Nanobody variants against a putative quinol monooxygenase

The chemical problem at this site was its mixed surface: acidic side chains lay beside aromatic and aliphatic ones, where a helix ran alongside β-strands. Covering such a surface means displacing water from nonpolar groups without leaving polar ones unpaired. The target was a putative quinol monooxygenase from Actinomycetes, possibly one domain of it, and the binder was a nanobody. All structures and binding outcomes were predicted in silico from a modelled interface, not measured.

Target sequence: MASISPAQPGKVIRFTAKPGRGDELFALCADASARSSAVDRSIISRSEDDPDTMWAMEWFISDEALAAQDADPSWDAVHEEIGALVTDYESVNVRAVYSHL

Starting nanobody: QLQLVESGGGLVQAGGSLRLSCTASGFTNWMGWFRQGPGKEREFVASIRRNGGSINYADSVKGRFTISRDNAKNTLYLQMNSLKSEDTAVYYCAAIITGPSSYMTSESDFKYWGKGTRVTVSS

Predicted complex (target, then binder):
Amino acid sequence: MASISPAQPGKVIRFTAKPGRGDELFALCADASARSSAVDRSIISRSEDDPDTMWAMEWFISDEALAAQDADPSWDAVHEEIGALVTDYESVNVRAVYSHL
Amino acid sequence: QLQLVESGGGLVQAGGSLRLSCTASGFTNWMGWFRQGPGKEREFVASIRRNGGSINYADSVKGRFTISRDNAKNTLYLQMNSLKSEDTAVYYCAAIITGPSSYMTSESDFKYWGKGTRVTVSS
């Protein structure tokens, strides 16, 4: 079982789906995360207060792997699909400092 | 499928002001302005993230141009003041939609582009 390493790059992302589209957005984001070769670990959670709001916490294999995915145009369609389902999006870059998995 | 439509270009005297607009057909996280002057390569002008907290300007326009956006209208603006003949160009709107792995690091990160609006600054 691979662990999250100190200084491993990650993102904390909040998605807000269009009203009633949360299930669709969750399925899309989970599929995209599972297909990514750059993502090492991913947890996608729904807000208990708003089922159309989701938080994704992802850690990437390396800075280089993340940069390579960002440059890969095969992900453009996924970004368009996410854009069609959301009313808001926020992403914060993070570095891992501790994990207990 | 995301479409971007610029407007507001025109002829203006040096020292004057002009406001450009760009309407997006859907959600965008990053939007920016680029321009291409006669006989020149396209260059970065300004960019803004959806939350408004990340704003970047090219050195040549700092203090004269102001980028802003109205997320409710899916509209990007560029207020251009103290215009110079060197600002004559076709101005392009560009955008990035989303992605857990998206960073805005260069012009090549912007995947969606408008057709441009022409700005001519006369002396």
């Amino acid at each position: 079982m691979a662990s999250i390493s100190p200084a491993q790059p990650g993102k904390v992302i909040r998605f807000t789906a269009k009203p009633g589209r949360g299930d669709e957005l969750f399925a899309l984001c989970a599929d995209a995360s599972a297909r990514s070769s750059a993502v090492d670990r991913s947890i996608i959670s729904r807000s208990e207060d708003d089922p159309d709001t989701m938080w994704a916490m992802e850690w990437f294999i390396s800075d280089e792997a993340l940069a390579a995915q960002d440059a890969d145009p095969s992900w453009d369609a996924v970004h368009e699909e996410i854009g069609a389902l959301v009313t808001d999006y926020e992403s914060v870059n993070v570095r891992a400092v501790y994990s207990h998995l | 499928q995301l479409q971007l439509v610029e407007s507001g270009g025109g002829l203006v005297q040096a020292g004057g002001s002009l406001r450009l607009s760009c309407t997006a057909s859907g959600f965008t996280n990053w939007m920016g302005w680029f321009r291409q002057g006669p006989g020149k390569e396209r260059e970065f002008v300004a960019s803004i993230r959806r939350n408004g907290g990340s704003i970047n300007y090219a050195d040549s326009v700092k203090g004269r141009f102001t980028i802003s956006r109205d997320n409710a209208k899916n509209t990007l603006y560029l207020q251009m003041n103290s215009l110079k003949s060197e600002d004559t160009a076709v101005y392009y709107c560009a955008a990035i939609i989303t992605g857990p792995s998206s960073y805005m690091t260069s012009e090549s990160d912007f995947k969606y582009w408008g057709k441009g609006t022409r700005v001519t600054v006369s002396s």

Numbering ran sequentially along each chain, with no antibody scheme. At the start, binder Phe27 lay against target residues from Gly83 to Tyr89, and binder residues 49 to 51 made polar contacts along the target strand from Asp88 to Ser91. The binder's CDR3 loop reached both that strand and the helix carrying target His79 and Glu80. Each round made one mutation in the best nanobody so far, called the reference, and was compared with it.

1. Asn29→Asp put a negative charge on a binder residue that rested against target Tyr89. The mutation was predicted to diminish binding sharply, and the start remained the reference. The variant could not be placed reliably on the target, so there were no contacts to explain the result.

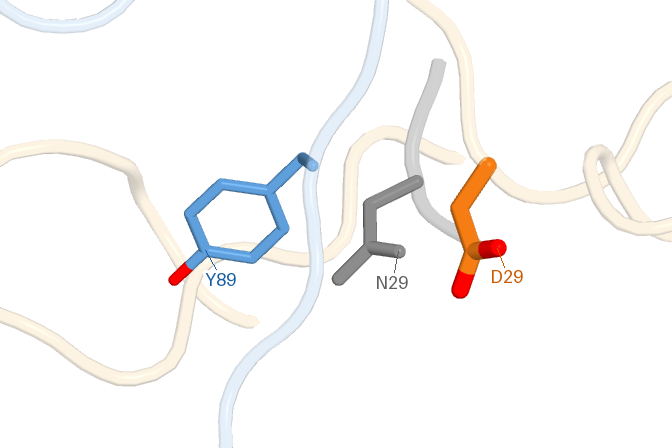
Asn29→Asp beside target Tyr89, with the old side chain gray, the new one orange and the target blue. Here and below, any dashes link polar atoms that lie close in one sampled model; a bond that most other predictions lack is treated as absent in the text.

2. Pro100→Asn replaced a CDR3 proline that only grazed target Lys11, Phe60 and His79. Predicted affinity increased, and the variant became the reference. Asn100 made similarly faint contact with target Lys11, Asp70, Ser91 and Asn93, while binder Asn51 gained a hydrogen bond to the backbone of target Tyr89. Releasing proline's constraint on the backbone may have let the loop settle more favorably.

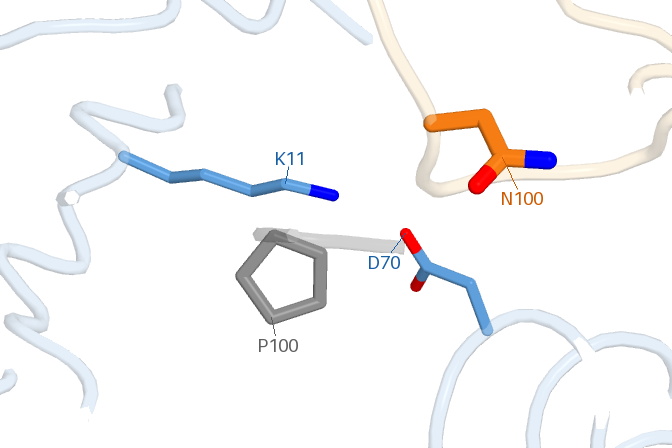
Pro100→Asn near target Lys11 and Asp70, with the old binder laid onto the new pose.

3. Asn29→Asp was made again, now alongside Asn100, with the old side chain still against target Tyr89. The predicted effect was positive, and the mutation was carried forward. Asp29 kept that contact and binder Asn100 gained a hydrogen bond to target Asp70, although binder Arg49 and Asn51 lost their links to target Glu90. The contrast with round 1 suggested a dependence on the CDR3 background, but the contact at position 29 did not explain it.

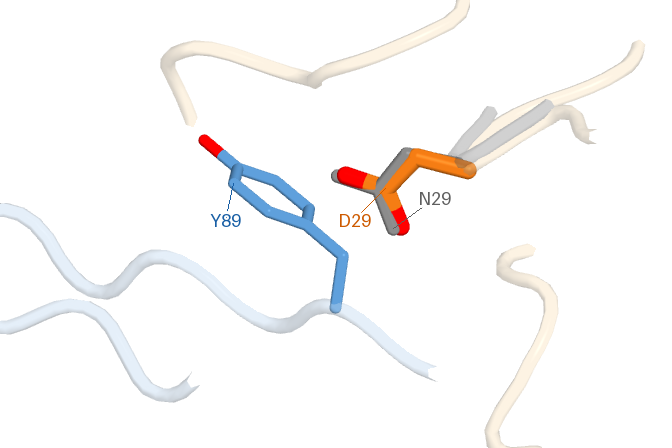
Asn29→Asp shown next to target Tyr89.

4. Ile97→Asn exchanged a branched hydrocarbon, which lay against target His79 and Glu80, for a polar amide. The variant ranked far worse and was dropped. No dependable pose emerged. An amide was plausibly costly to strip of water here, and it lacked the β-branched shape that may have supported the loop.

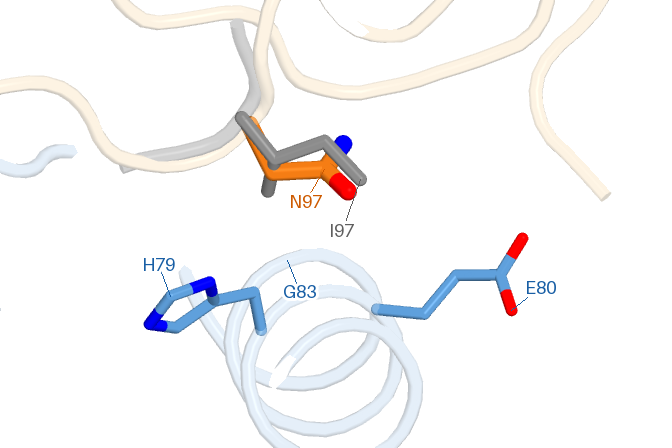
Ile97→Asn with target His79, Glu80 and Gly83.

5. Asn100→Arg lengthened a residue that touched and hydrogen-bonded to target Asp70, and whose backbone bonded to target Asn93. Predicted binding was essentially unchanged, so Asn100 stayed. Arginine kept the packing and the Asn93 bond but hydrogen-bonded to the backbone of Asp70, while binder Asn51 lost a bond to target Asp88. The new charge formed no salt bridge, which may be why it added nothing.

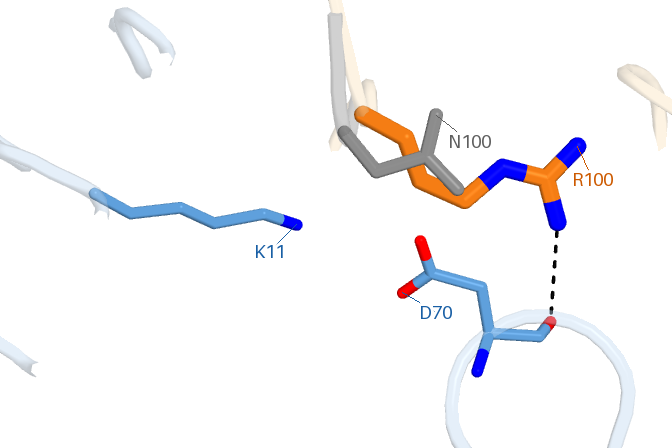
Asn100→Arg near target Lys11 and Asp70.

6. Arg49→Lys kept the positive charge of a residue that hydrogen-bonded to the backbone of target Ser91. The variant ranked about level with the reference and was not adopted. Lys49 formed a salt bridge with target Glu90, and the backbone of binder Gln1 gained a bond to target Glu80. The polar contacts gained and lost were apparently of similar worth.

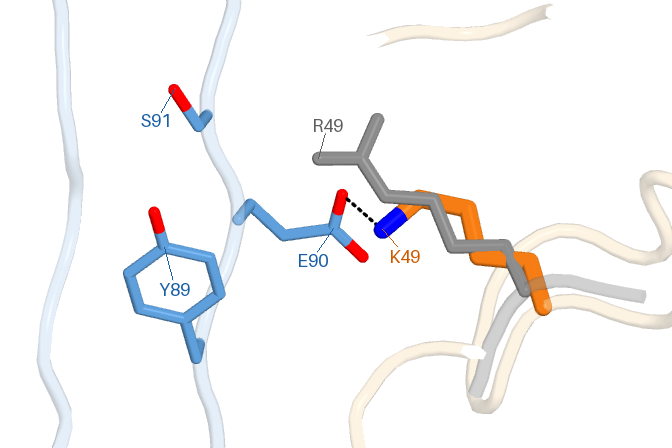
Arg49→Lys alongside target Tyr89, Glu90 and Ser91.

7. Gly99→Phe added an aromatic ring where the binder's backbone hydrogen-bonded to target Tyr89. This variant was predicted to bind worse, and glycine was retained. The ring reached target Phe15, His79, Ile82 and Tyr89, but the pose shifted and the backbone bonded to target Lys11 instead. Binder Arg50 and Asn100 gained hydrogen bonds, whereas Arg49, Asn51 and Ile97 lost contacts. Making room for the ring seemed to cost more than its packing returned.

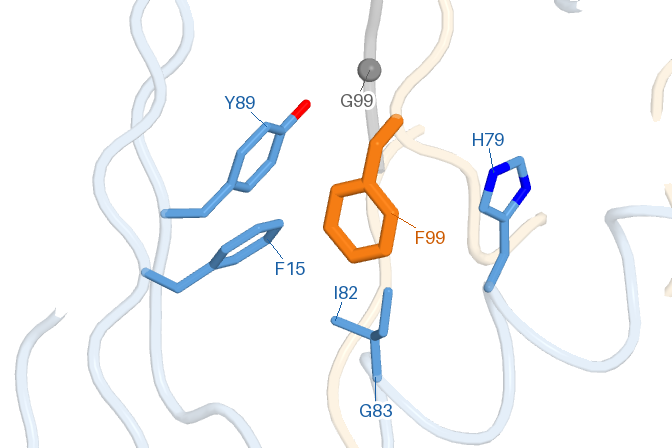
Gly99→Phe among target Phe15, His79, Ile82, Gly83 and Tyr89.

8. Phe27→Lys put a flexible, charged chain in place of the ring that lay across the target around Val86, Thr87, Asp88 and Tyr89. Predicted affinity decreased steeply, and the reference stood. The variant had no trustworthy pose. Lysine probably could not replace the ring's broad nonpolar face, even with the acidic target Asp88 nearby.

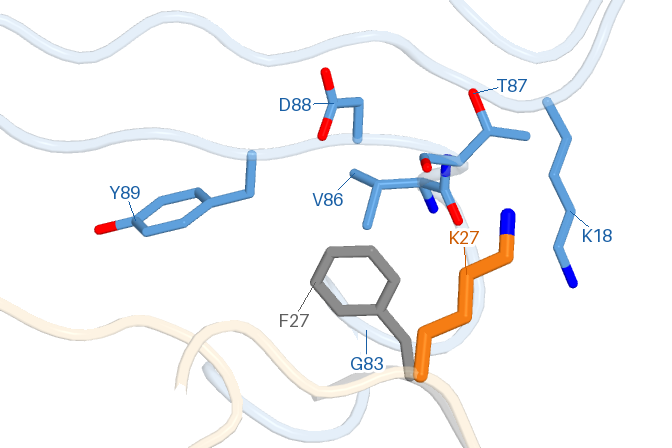
Phe27→Lys laid onto the earlier design's pose, with target Lys18, Gly83 and Val86 to Tyr89.

9. Thr98→Phe removed a hydroxyl that hydrogen-bonded to target His79, enlarging a residue that also touched target Ile82 and Tyr89. The mutation was predicted to boost binding and entered the reference. Phe98 nestled among target Phe15, His79, Ile82, Gly83, Val86 and Tyr89, and binder Arg49 gained a hydrogen bond to target Ser91. Filling this largely nonpolar pocket between helix and strands likely outweighed the lost hydrogen bond.

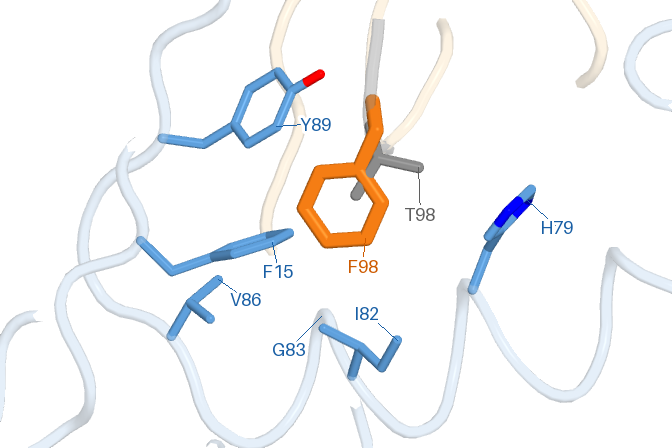
Thr98→Phe among target Phe15, His79, Ile82, Gly83, Val86 and Tyr89.

10. Ile55→Thr made a binder residue with no lasting target contact smaller and more polar. The predicted effect was neutral, and Ile55 was kept. Threonine did not engage the target either, which probably accounted for the result, although the backbone of binder Gly99 picked up a bond to target Ser91.

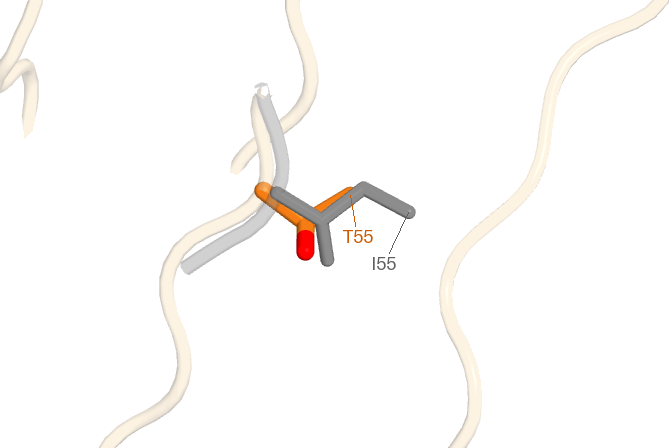
Ile55→Thr, with no target residue close enough to be drawn.

11. Gly99→Ala added just a methyl group to the residue whose backbone bonded to target Tyr89. The variant ranked worse and was set aside. That bond survived and binder Asn100 gained contact with target Lys11, but binder Arg49 lost its bond to target Ser91. Since both alanine and phenylalanine were unfavorable, the loop may have needed glycine's backbone freedom or its lack of bulk.

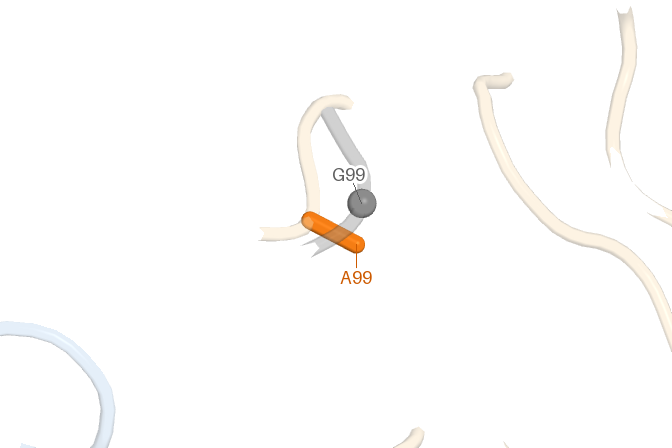
Gly99→Ala, with no target residue near enough to be shown.

12. Phe98→Trp enlarged the ring seated among target Phe15, His79, Ile82, Gly83, Val86 and Tyr89. The predicted effect was strongly negative, so Phe98 remained. No reliable arrangement of the complex was found. The indole was presumably too large for a pocket that accommodated a phenyl ring.

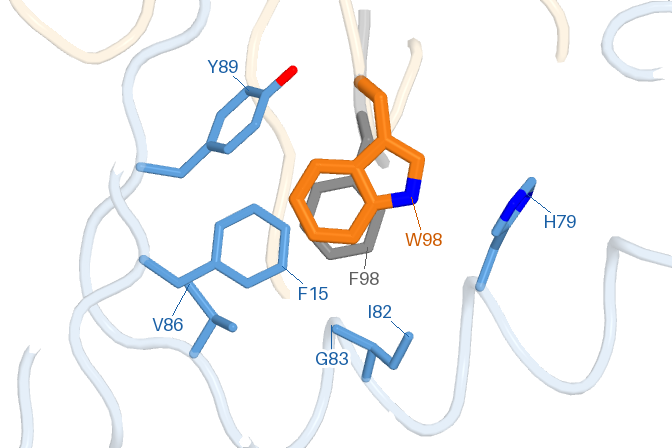
Phe98→Trp with target Phe15, His79, Ile82, Gly83, Val86 and Tyr89.

13. Phe98→Tyr added a hydroxyl to the ring occupying that same pocket. The variant was predicted to bind far worse and was discarded. Tyr98 still touched target Phe15, His79 and Tyr89 but no longer Ile82, Gly83 or Val86, and binder Gln1 lost its packing against target Glu80. The hydroxyl likely fitted poorly in these tight, nonpolar surroundings and displaced the ring.

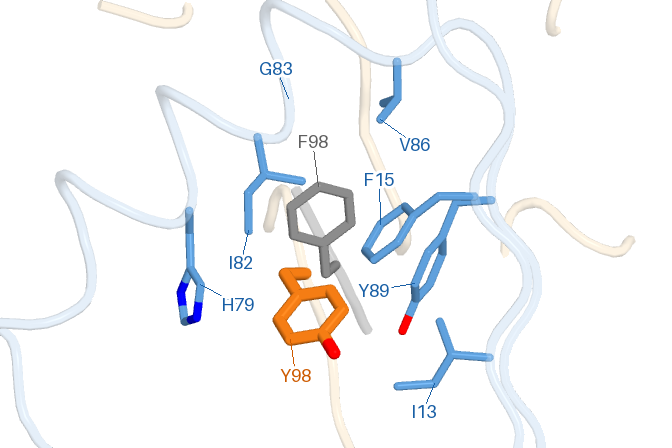
Phe98→Tyr with target Ile13, Phe15, His79, Ile82, Gly83, Val86 and Tyr89.

14. Phe27→Leu substituted a smaller aliphatic group for the ring covering target Val86, Thr87, Asp88 and Tyr89. A large decrease in predicted affinity followed, and Phe27 was retained. Leucine no longer reached Thr87, binder Phe98 lost touch with target Val86, and binder Arg49 and Asn51 lost bonds to target Ser91 and Asp88, respectively. Together with round 8, this suggested that the position needed a broad, flat ring and that hydrophobicity alone was insufficient.

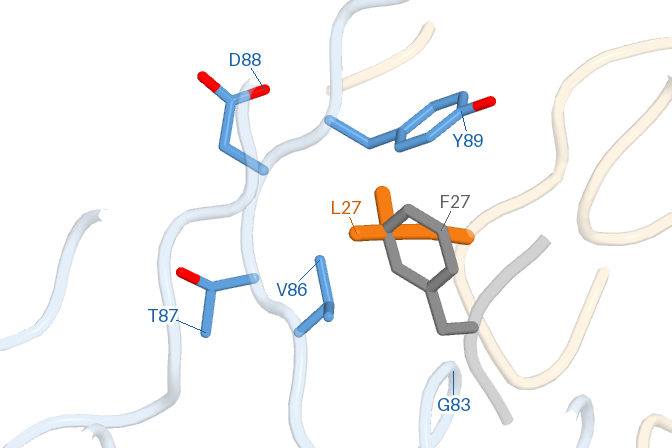
Phe27→Leu beside target Gly83 and Val86 to Tyr89.

15. Arg49→Leu removed the charged group that hydrogen-bonded to target Ser91. Predicted affinity hardly moved, and the reference was unchanged. Leu49 had no persistent contact with the target, and binder Asn51 lost its bonds to target Asp88 and the Tyr89 backbone. These bonds seemed to contribute little, perhaps because water could replace them.

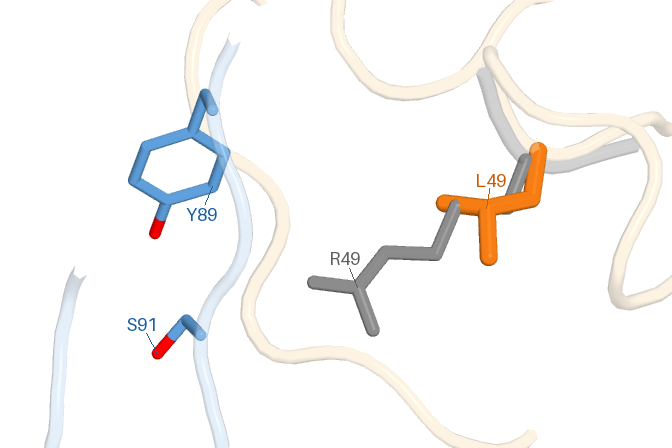
Arg49→Leu near target Tyr89 and Ser91.

16. Ile97→Thr placed a smaller, hydroxyl-bearing side chain where isoleucine met target His79 and Glu80. The variant ranked about the same, and Ile97 stayed. Thr97 kept only the His79 contact; at target Glu80, binder Gln1 lost its packing while the Leu2 backbone gained a hydrogen bond. Threonine shares isoleucine's β-branching, which may explain why it was tolerated when asparagine was not, though round 4 had used an earlier reference.

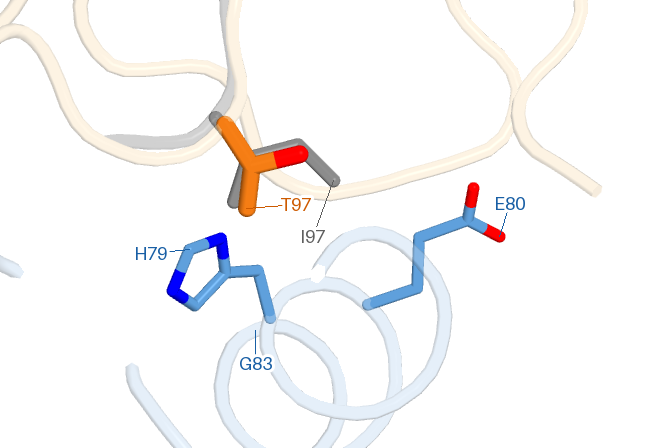
Ile97→Thr with target His79, Glu80 and Gly83.

17. Arg49→Asn put a short, neutral amide in place of the side chain bonded to target Ser91. No appreciable change in binding was predicted, and Arg49 was kept. Like leucine, Asn49 did not stay in contact with the target, and binder Asn51 again lost its bonds to target Asp88 and Tyr89. Neither charge nor length appeared to matter much here.

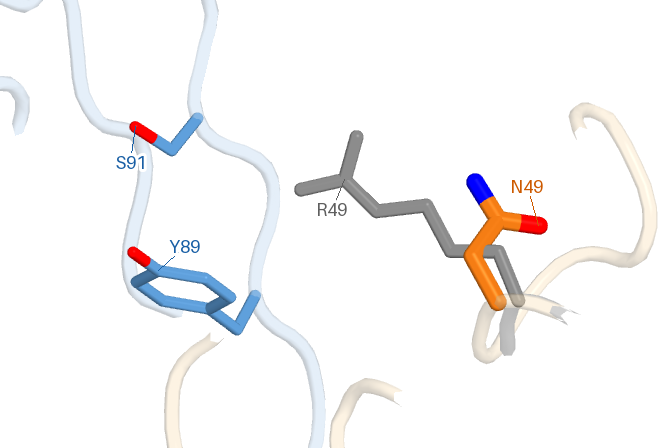
Arg49→Asn near target Tyr89 and Ser91.

The best design overall was the reference from round 9, carrying Asn29→Asp, Thr98→Phe and Pro100→Asn. It ranked far better than the start, and its interface was predicted with moderate confidence.

Final nanobody: QLQLVESGGGLVQAGGSLRLSCTASGFTDWMGWFRQGPGKEREFVASIRRNGGSINYADSVKGRFTISRDNAKNTLYLQMNSLKSEDTAVYYCAAIIFGNSSYMTSESDFKYWGKGTRVTVSS

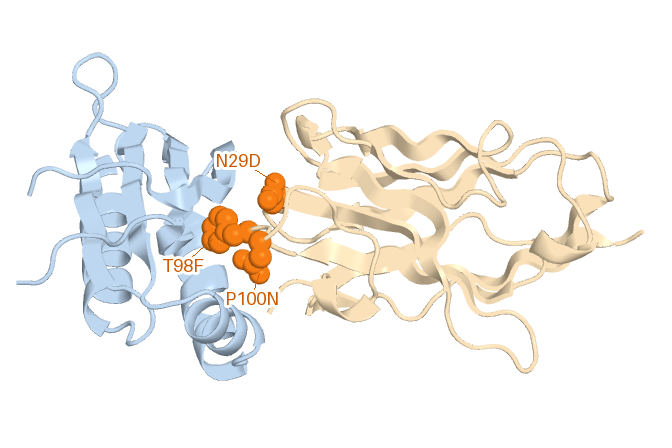
The whole final complex, with the target pale blue, the binder pale orange and the side chains that differ from the start as orange spheres.

Against this target, the predictions favored phenylalanine at binder positions 27 and 98, one covering target Val86 to Tyr89 and the other filling the pocket lined by target Phe15, His79, Ile82 and Tyr89. Around Phe98 they favored a β-branched residue at 97, glycine at 99, and asparagine or arginine over proline at 100. Aspartate at 29 helped only once Asn100 was present. The final model also had salt bridges from binder Arg50 and Lys111 to target Asp88 and Asp76, respectively, and a hydrogen bond from binder Tyr112 to target Glu80, but their worth was untested. Binder positions 49 and 55 tolerated every substitution tried. The changes to avoid, by these predictions, were loss of the ring at 27, asparagine at 97, a larger or hydroxylated ring at 98, and added bulk at 99.